A tryptophan sits amid the binding site on this target, a DUF4157 domain-containing protein from the Bacteroidota/Chlorobiota group, with hydrophobic and charged side chains around it. The binder is a helical, 63-residue minibinder. All structures and binding effects here are computed, and experiments might show otherwise.

Target sequence: MGNRIEAKGLVEELIAGYKLPEADVIDLFRDVPLDFPIFFRKRLPFLVNRFGMIGITLRGHVWLLEKTKTDNPIWLLGLIRHEAEHVRQQRLEPLLFYPRYLLYWLGNFLNPLPSTNLRDLRKRYARTHGAYRAIPYEIAAYGAGDHLKEILRQSWQK

Starting binder: MSKETYDKALYYYKKALKEPTEENYERFNEFLRKNPDVGTSPEFLLESLDAAEKYYEENGALY

This is the structural model for those sequences.
Amino acid sequence: MGNRIEAKGLVEELIAGYKLPEADVIDLFRDVPLDFPIFFRKRLPFLVNRFGMIGITLRGHVWLLEKTKTDNPIWLLGLIRHEAEHVRQQRLEPLLFYPRYLLYWLGNFLNPLPSTNLRDLRKRYARTHGAYRAIPYEIAAYGAGDHLKEILRQSWQK
Amino acid sequence: MSKETYDKALYYYKKALKEPTEENYERFNEFLRKNPDVGTSPEFLLESLDAAEKYYEENGALY
């Protein structure tokens, strides 16, 4: 039914298959787990893909839309790094992650007088999605993924 | 690699990205299998990265 692969194996396949700078990639993942399964599916758990999600991490398991499997390898590595950050977060707070996540989103969505950052995100990505991106867990994960992509982009811009 | 081969690879990638059907992904994958030097070239990797980032940003994708 679905494609399952361990995150470490997928990262190694991308490094080898695209001749990416192995030392740089390994370093970018040094602070997050890679011993988790990734499931490539046409539909995500709870059909969250209909809400615009292309990946989700639940109980240390990562589901990605099948279409991301053939994305640019640097972009896909950024996505994996993003979800690995969520695996780390969930392992640190296995019971509190989920209620805190929801409360952060609700607070961001319902806030009538947002801070500059929240206002900019809600303007750039619409209210629902900006509220999502402003969740502290998501800020950290997007930041980690974006940093990975920037470092690898610089490695190839010569 | 020829400019025609490069342009076609990028065309197939952008098409699969914009219209994510199984057929479009398979066309892109098959083209890269037939042209293995394209998928590992720095120029293609950077330009397809730009395309992916643009597409997902414009569509407000959530991760």
């Amino acid at each position: 039914m679905g494609n399952r692969i361990e995150a470490k194996g997928l990262v190694e396949e991308l490094i080898a298959g695209y001749k990416l700078p192995e030392a740089d990639v390994i370093d970018l993942f040094r602070d997050v787990p890679l011993d988790f399964p990734i499931f490539f599916r046409k539909r995500l758990p709870f059909l969250v893909n209909r809400f615009g999600m292309i990946g989700i991490t639940l109980r240390g398991h990562v589901w990605l839309l099948e279409k991301t499997k053939t994305d640019n390898p640097i972009w896909l590595l950024g996505l994996i790094r993003h979800e690995a950050e969520h695996v780390r977060q969930q392992r640190l707070e296995p019971l509190l992650f989920y209620p805190r996540y929801l409360l952060y989103w609700l607070g961001n969505f319902l806030n009538p007088l947002p801070s500059t950052n929240l206002r900019d995100l809600r303007k750039r990505y619409a209210r629902t999605h900006g509220a999502y991106r402003a969740i502290p867990y998501e800020i950290a994960a997007y930041g980690a993924g974006d940093h990975l992509k920037e470092i690898l982009r610089q490695s190839w811009q010569k | 690699m020829s400019k025609e081969t490069y342009d076609k690879a990028l065309y197939y990638y952008k098409k699969a990205l914009k219209e994510p059907t199984e057929e479009n992904y398979e066309r892109f994958n098959e083209f890269l299998r037939k042209n293995p030097d394209v998928g590992t070239s720095p120029e293609f990797l950077l330009e397809s990265l730009d395309a992916a980032e643009k597409y997902y940003e414009e569509n407000g994708a959530l991760y």

Each variant is built on the reference, the best design so far. Swapped residues are the binder's, and the residues they contact are the target's.

The first variant swaps Thr40 to Tyr, Leu46 to Ile and Asp50 to Trp. Thr40 touches Tyr18, Leu46 lies against Arg153 and Trp156, and Asp50 pairs with Arg153. Prediction places it far below the reference. The binder shifts, and no new residue holds a steady contact. Binder Glu53 also loses Arg153, so forfeited charge pairing may contribute.

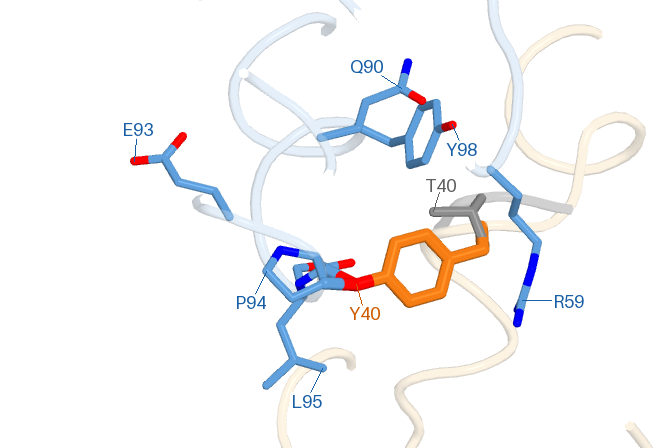
Thr40 to Tyr near target Arg59, Leu95 and Tyr98, with the old binder overlaid on the new pose (old side chain gray, new orange, target blue). In every panel, a dashed line is a polar contact in that particular model; only those that persist from model to model count as bonds in the text.

Next come Tyr13 to Leu, Tyr25 to Thr, Asp50 to Asn and Tyr56 to Met. Tyr13 and Tyr56 hydrogen-bond to Asp71, Tyr25 touches Lys67, and Asp50 pairs with Arg153. The variant is predicted to lose heavily on binding. It has no reliable placement, perhaps because both hydroxyls serving Asp71 disappear along with a charge.

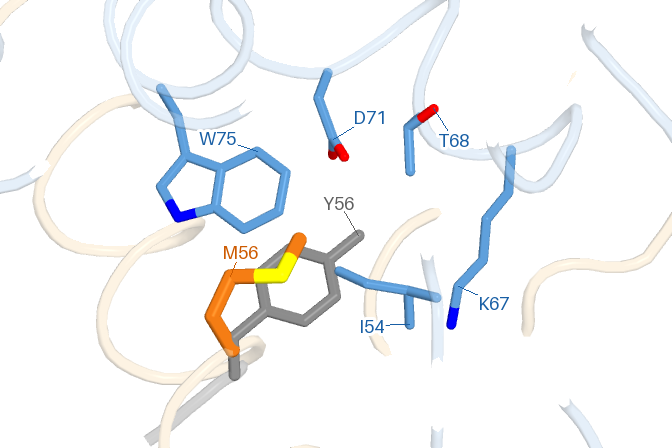
Tyr56 to Met on the earlier pose, near target Ile54, Asp71 and Trp75.

Along the fourth helix, Leu46, Leu49 and Tyr56 each go to Glu, and Glu57 to Lys. The first three cover Trp156, Ile74 and Trp75, while Glu57 pairs with Arg124. Predicted affinity drops sharply. No dependable pose emerges, plausibly because acids now face hydrophobic surface and lysine faces arginine.

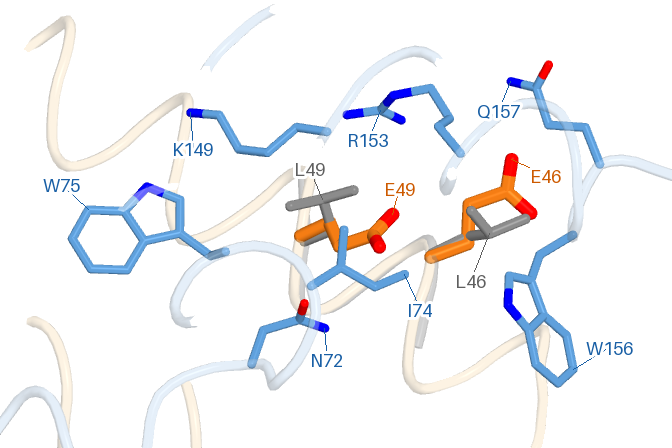
Leu49 to Glu and Leu46 to Glu on the earlier pose, near target Ile74, Trp75 and Trp156.

Tyr56 to Gln comes with Glu57 to Asp. The tyrosine touches Ile54, Asp71 and Trp75, and the glutamate binds Arg124 and Tyr125. The pair is predicted to rank below the reference. Asp57 keeps both polar links while Gln56 retains only Trp75, making the missing ring the likelier cost.

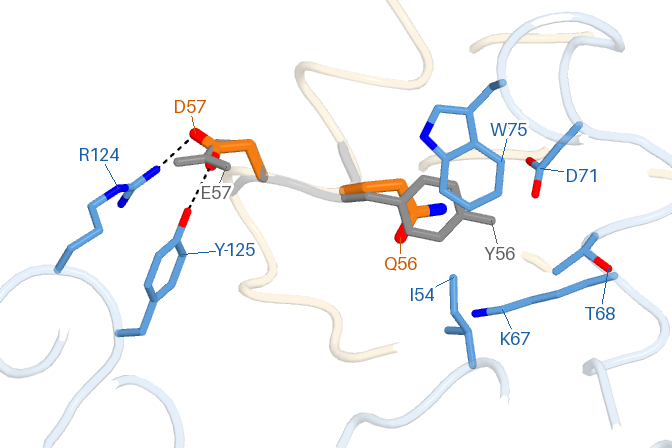
Tyr56 to Gln and Glu57 to Asp, near target Trp75, Arg124 and Tyr125.

Another variant takes Pro36 to Met, Ala52 to Ser and Glu53 to Asp. Pro36 has no steady partner, Ala52 touches Trp75, and Glu53 bridges Lys149 and Arg153. It is expected to win on binding, and all three swaps enter the reference. Met36 reaches Tyr18, Ser52 stays against Trp75, and Asp53 keeps both bridges while hydrogen-bonding to Trp75. Either added contact could help.

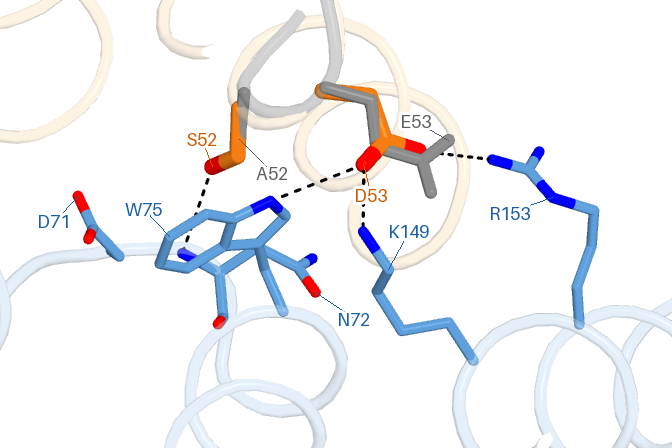
Glu53 to Asp and Ala52 to Ser, near target Trp75, Lys149 and Arg153.

Tyr13 to His and Asn29 to Met join Glu57 to Asp. Tyr13 now lacks a steady contact, Asn29 grazes Thr70 and Asp71, and Glu57 holds Arg124 and Tyr125. Modelled affinity falls far. The binder moves, leaving His13 unengaged, Met29 brushing Asn108 and Asp57 without its salt bridge. The contacts do not reveal what drives the move.

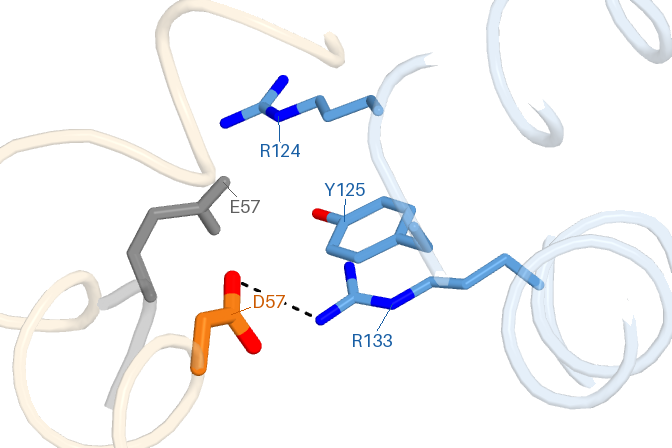
Glu57 to Asp, near target Arg124, Tyr125 and Arg133.

Pro42 to Arg, Asp50 to Thr, Ser52 to Val and Tyr56 to Gln alter residues touching Trp156, Arg153 and, for the latter two, Trp75. The computed result lies far below the reference. Arg42 adds a bond to the Lys158 backbone, but Thr50 reduces a salt bridge to a hydrogen bond, and Gln56 loses Ile54 and Asp71. Those losses probably dominate.

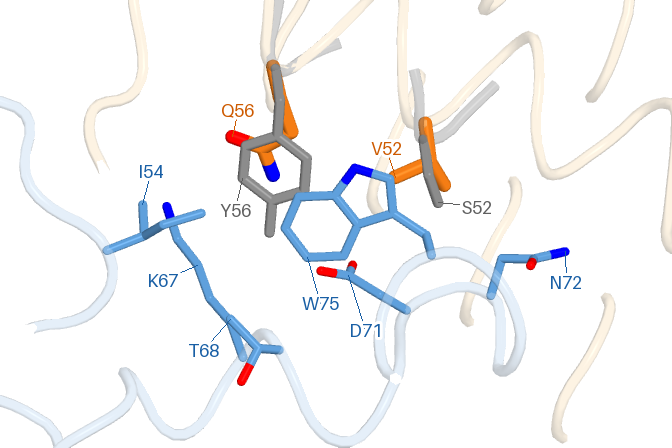
Tyr56 to Gln and Ser52 to Val, near target Ile54, Asp71 and Trp75.

Tyr13 to His and Glu57 to Asp return, with Glu22 to Asp and Tyr25 to Met. Tyr13 is unengaged, Glu57 holds Arg124 and Tyr125, Glu22 grazes Lys67, and Tyr25 bonds to Asp71. The set is predicted to bind better and becomes the reference. Asp22 pairs with Lys42 despite nearby Glu66, Met25 rests on Lys67, and binder Ser52 picks up Asp71, any of which may help. His13 brushes Asp71 and Asn72, and Asp57 keeps its partners, so neither seems harmful in itself.

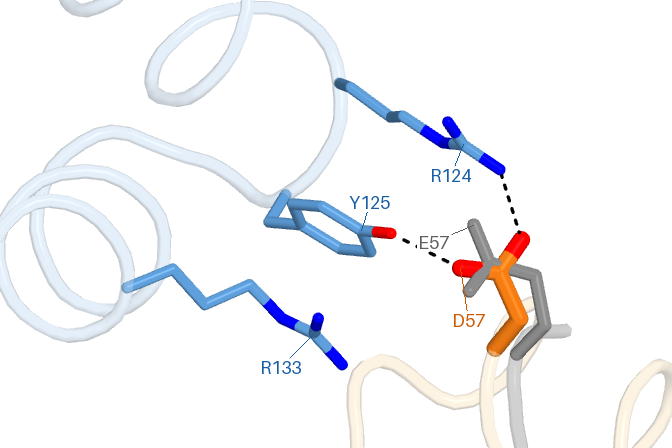
Glu57 to Asp beside target Arg124, Tyr125 and Arg133.

Asp53 and Asp57 each go to Met, and Ala61 to Val. The acids pair with Lys149, Arg153 and Arg124, while Ala61 contacts Ile54 and Arg133. Expected affinity falls steeply. The binder finds no trustworthy pose, consistent with removing charge partners at two separate patches.

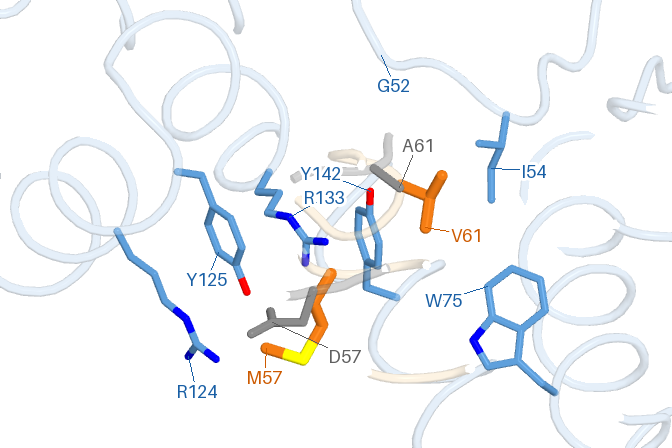
Ala61 to Val and Asp57 to Met on the earlier pose, near target Ile54, Arg124 and Arg133.

The next swaps are Thr40 to Ala, Leu49 to Trp, Tyr56 to Met and Asp57 to Trp. The old residues meet Tyr18, Ile74, Trp75 and Arg124, respectively. Modelling puts the variant far behind. Its placement is uncertain, so crowding by the tryptophans and the lost Arg124 pairing are only possible explanations.

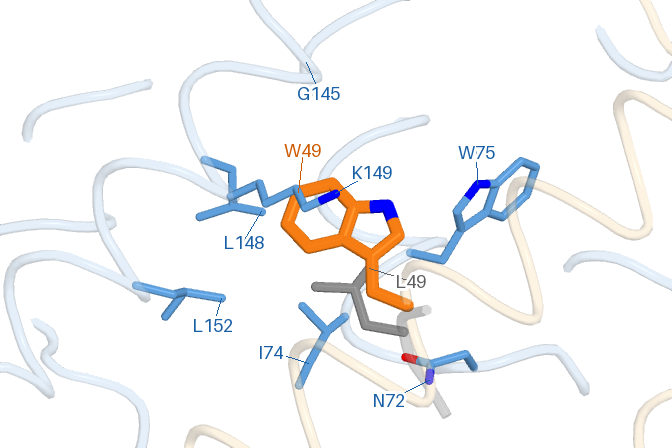
Leu49 to Trp, near target Ile74, Trp75 and Lys149.

In the binder's tail, Leu62 goes to Tyr and Tyr63 to Met. Leu62 pairs its backbone with target Gly52 and Ile54, and Tyr63 nestles among Ile54, Trp75, Leu79, His82 and Tyr142. The variant is computed to bind much more weakly. Tyr62 takes over that pocket, and Met63 moves to target Met53, Ile56 and Tyr101. The pocket appears to favor a ring, but the tail slips by one residue, costing binder Ala61 its original contacts.

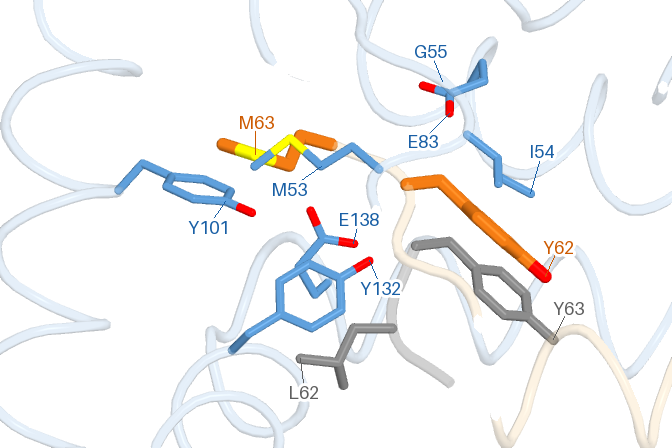
Tyr63 to Met and Leu62 to Tyr near target Met53, Ile54 and Tyr132, with the old binder overlaid on the new pose.

Pro20 to Tyr and Leu45 to Arg replace a contact with Lys67 and packing against Pro73 and Trp156. Predicted affinity is much lower. Tyr20 keeps Lys67, while Arg45 leaves Pro73 for Tyr18, which binder Met36 and Thr40 both lose. The long, charged side chain may disrupt this hydrophobic corner.

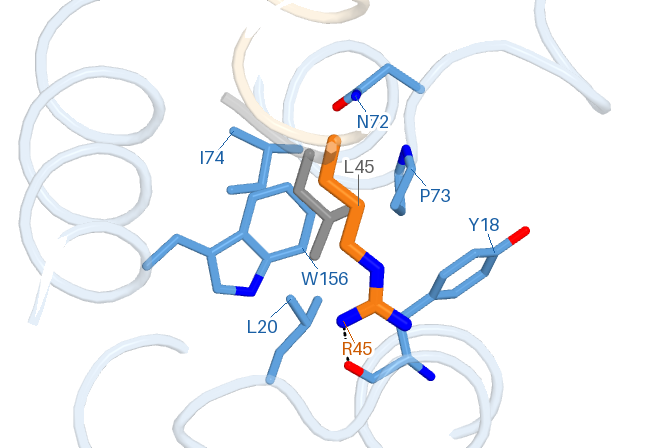
Leu45 to Arg, near target Tyr18, Pro73 and Trp156.

Leu17 to Phe, Met25 to Tyr and Leu62 to Ile follow. Leu17 grazes Asp71, Met25 touches Lys67, and Leu62 packs against target Met53, His129 and Tyr132. The prediction falls below the reference. Ile62 preserves its contacts, Phe17 holds none, and Tyr25 returns to Asp71. Binder Pro20 and Asp22 lose Lys67 and Lys42, which may explain the decline.

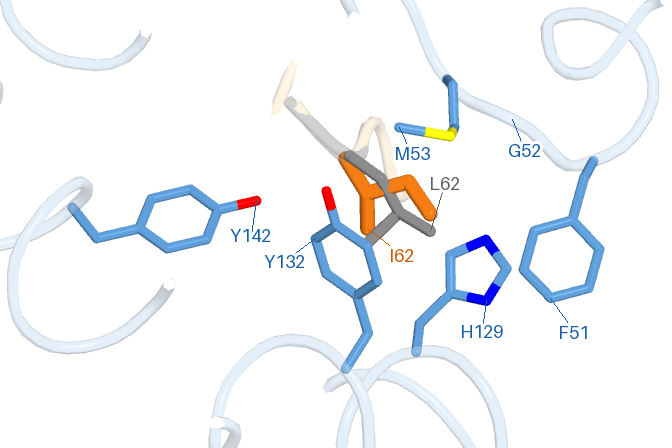
Leu62 to Ile, near target Met53, His129 and Tyr132.

His13 to Asn and Leu32 to Gln accompany Ser52 to Gly and Asp53 to Ser. The first two lightly touch Asn72 and Tyr18, Ser52 bonds to Asp71, and Asp53 bridges Lys149 and Arg153. The variant is expected to lose by a wide margin. Asn13 and Gln32 hold nothing steadily, and the other two merely brush Trp75. Lost polar links are a plausible cause, and glycine may also loosen the helix.

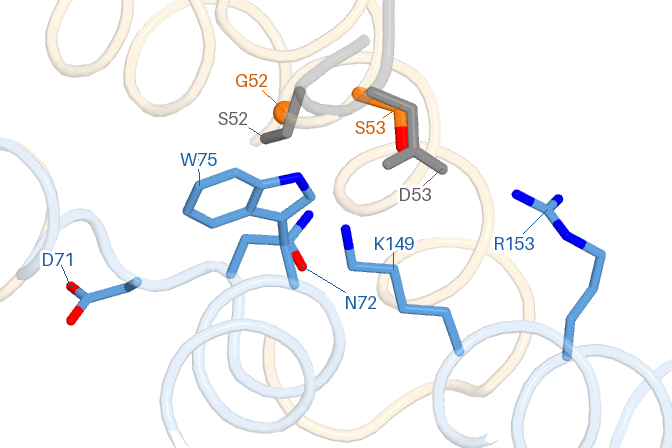
Asp53 to Ser and Ser52 to Gly, near target Asp71, Trp75, Lys149 and Arg153.

On the second helix, Phe28 goes to His and Asn29 to Met. Phe28 only grazes Thr70, while Asn29 rests against it. Predicted affinity rises, and both swaps are carried forward. Both new residues pack against Thr70, and His28 hydrogen-bonds to its backbone. Phenylalanine cannot offer that bond, though the gain belongs to the pair.

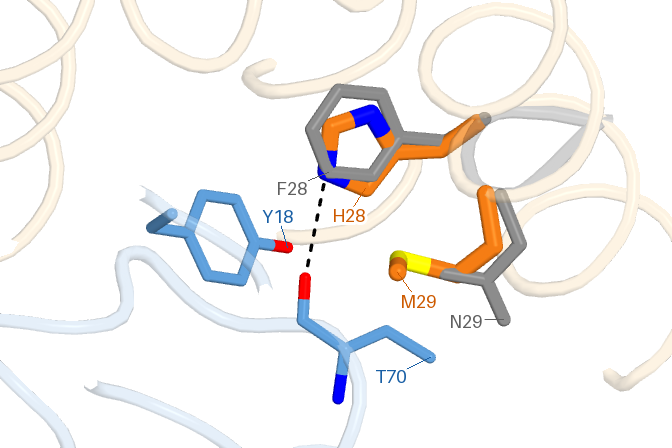
Asn29 to Met and Phe28 to His, near target Tyr18 and Thr70.

Pro20 to Val, Leu49 to Ile, Ser52 to Asp and Leu62 to Asn change residues meeting Lys67, Trp75, Asp71 and His129, respectively. The variant is computed to fall far short. Asn62 adds a bond to His129, but Val20 loses Lys67, and Ile49 loses Trp75 and Arg153. Asp52 sits beside Asp71, where repulsion probably compounds the thinner packing.

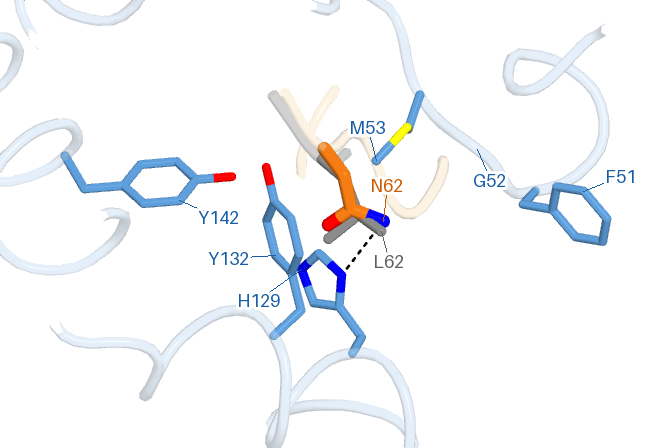
Leu62 to Asn, near target Met53, His129 and Tyr132.

Asp22 to Thr and Asp53 to Phe replace the partner of Lys42 and that of Lys149 and Arg153. The pair is predicted to weaken binding greatly. Thr22 holds no steady contact and Phe53 only leans on Lys149, suggesting that packing cannot replace these charges.

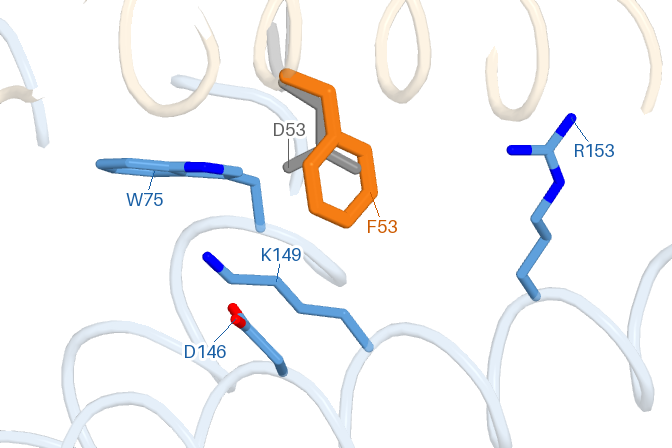
Asp53 to Phe, near target Trp75, Lys149 and Arg153.

Leu17 to Phe returns with Thr40 to Gln, Leu49 to Ala and Tyr56 to Lys. Leu17 grazes Asp71, Thr40 touches Tyr18 and Lys19, Leu49 spans Ile74, Trp75, Lys149 and Arg153, and Tyr56 covers Ile54 and Trp75 while bonding to Asp71. Modelled affinity declines. Phe17 changes little, Gln40 bonds to the Gly17 backbone, and Lys56 keeps its packing and pairs with Asp71. Ala49 retains only Ile74 and binder Asp53 loses Arg153, which may outweigh those additions.

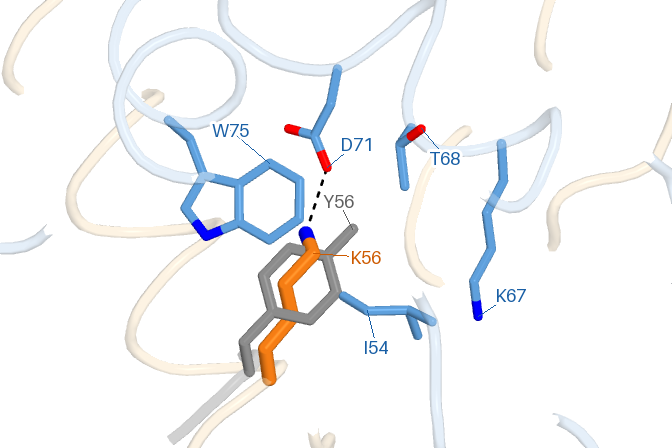
Tyr56 to Lys, near target Ile54, Asp71 and Trp75.

The best design overall is the variant that introduces His28 with Met29. It also carries His13, Asp22, Met25, Met36, Ser52, Asp53 and Asp57, and is predicted to bind far better than the start, with a confidently modelled interface.

Final binder: MSKETYDKALYYHKKALKEPTDENMERHMEFLRKNMDVGTSPEFLLESLDASDKYYDENGALY

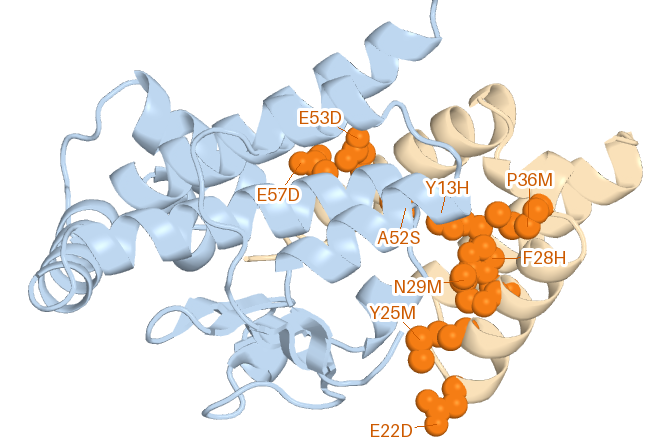
The final complex, with the target pale blue, the binder pale orange and side chains that differ from the start as orange spheres.

The predictions favor a binder that surrounds target Trp75 with Leu49, Tyr56 and Tyr63, and pairs the backbone of Leu62 with target Gly52 and Ile54. They favor acids at binder positions 50 and 53 for Lys149 and Arg153, at 57 for Arg124, and at 22 for Lys42. Target Asp71 suits hydrogen-bond donors such as binder Ser52 and Tyr56. At the edges, binder His28 and methionines at 25, 29 and 36 suit target Thr70, Lys67 and Tyr18.

They disfavor neutralizing those acids, placing an acid beside target Asp71, charging or resizing the binder's leucines at 45 and 49, and shifting the tail's tyrosine. Because every variant combines swaps, each single-position preference remains an inference.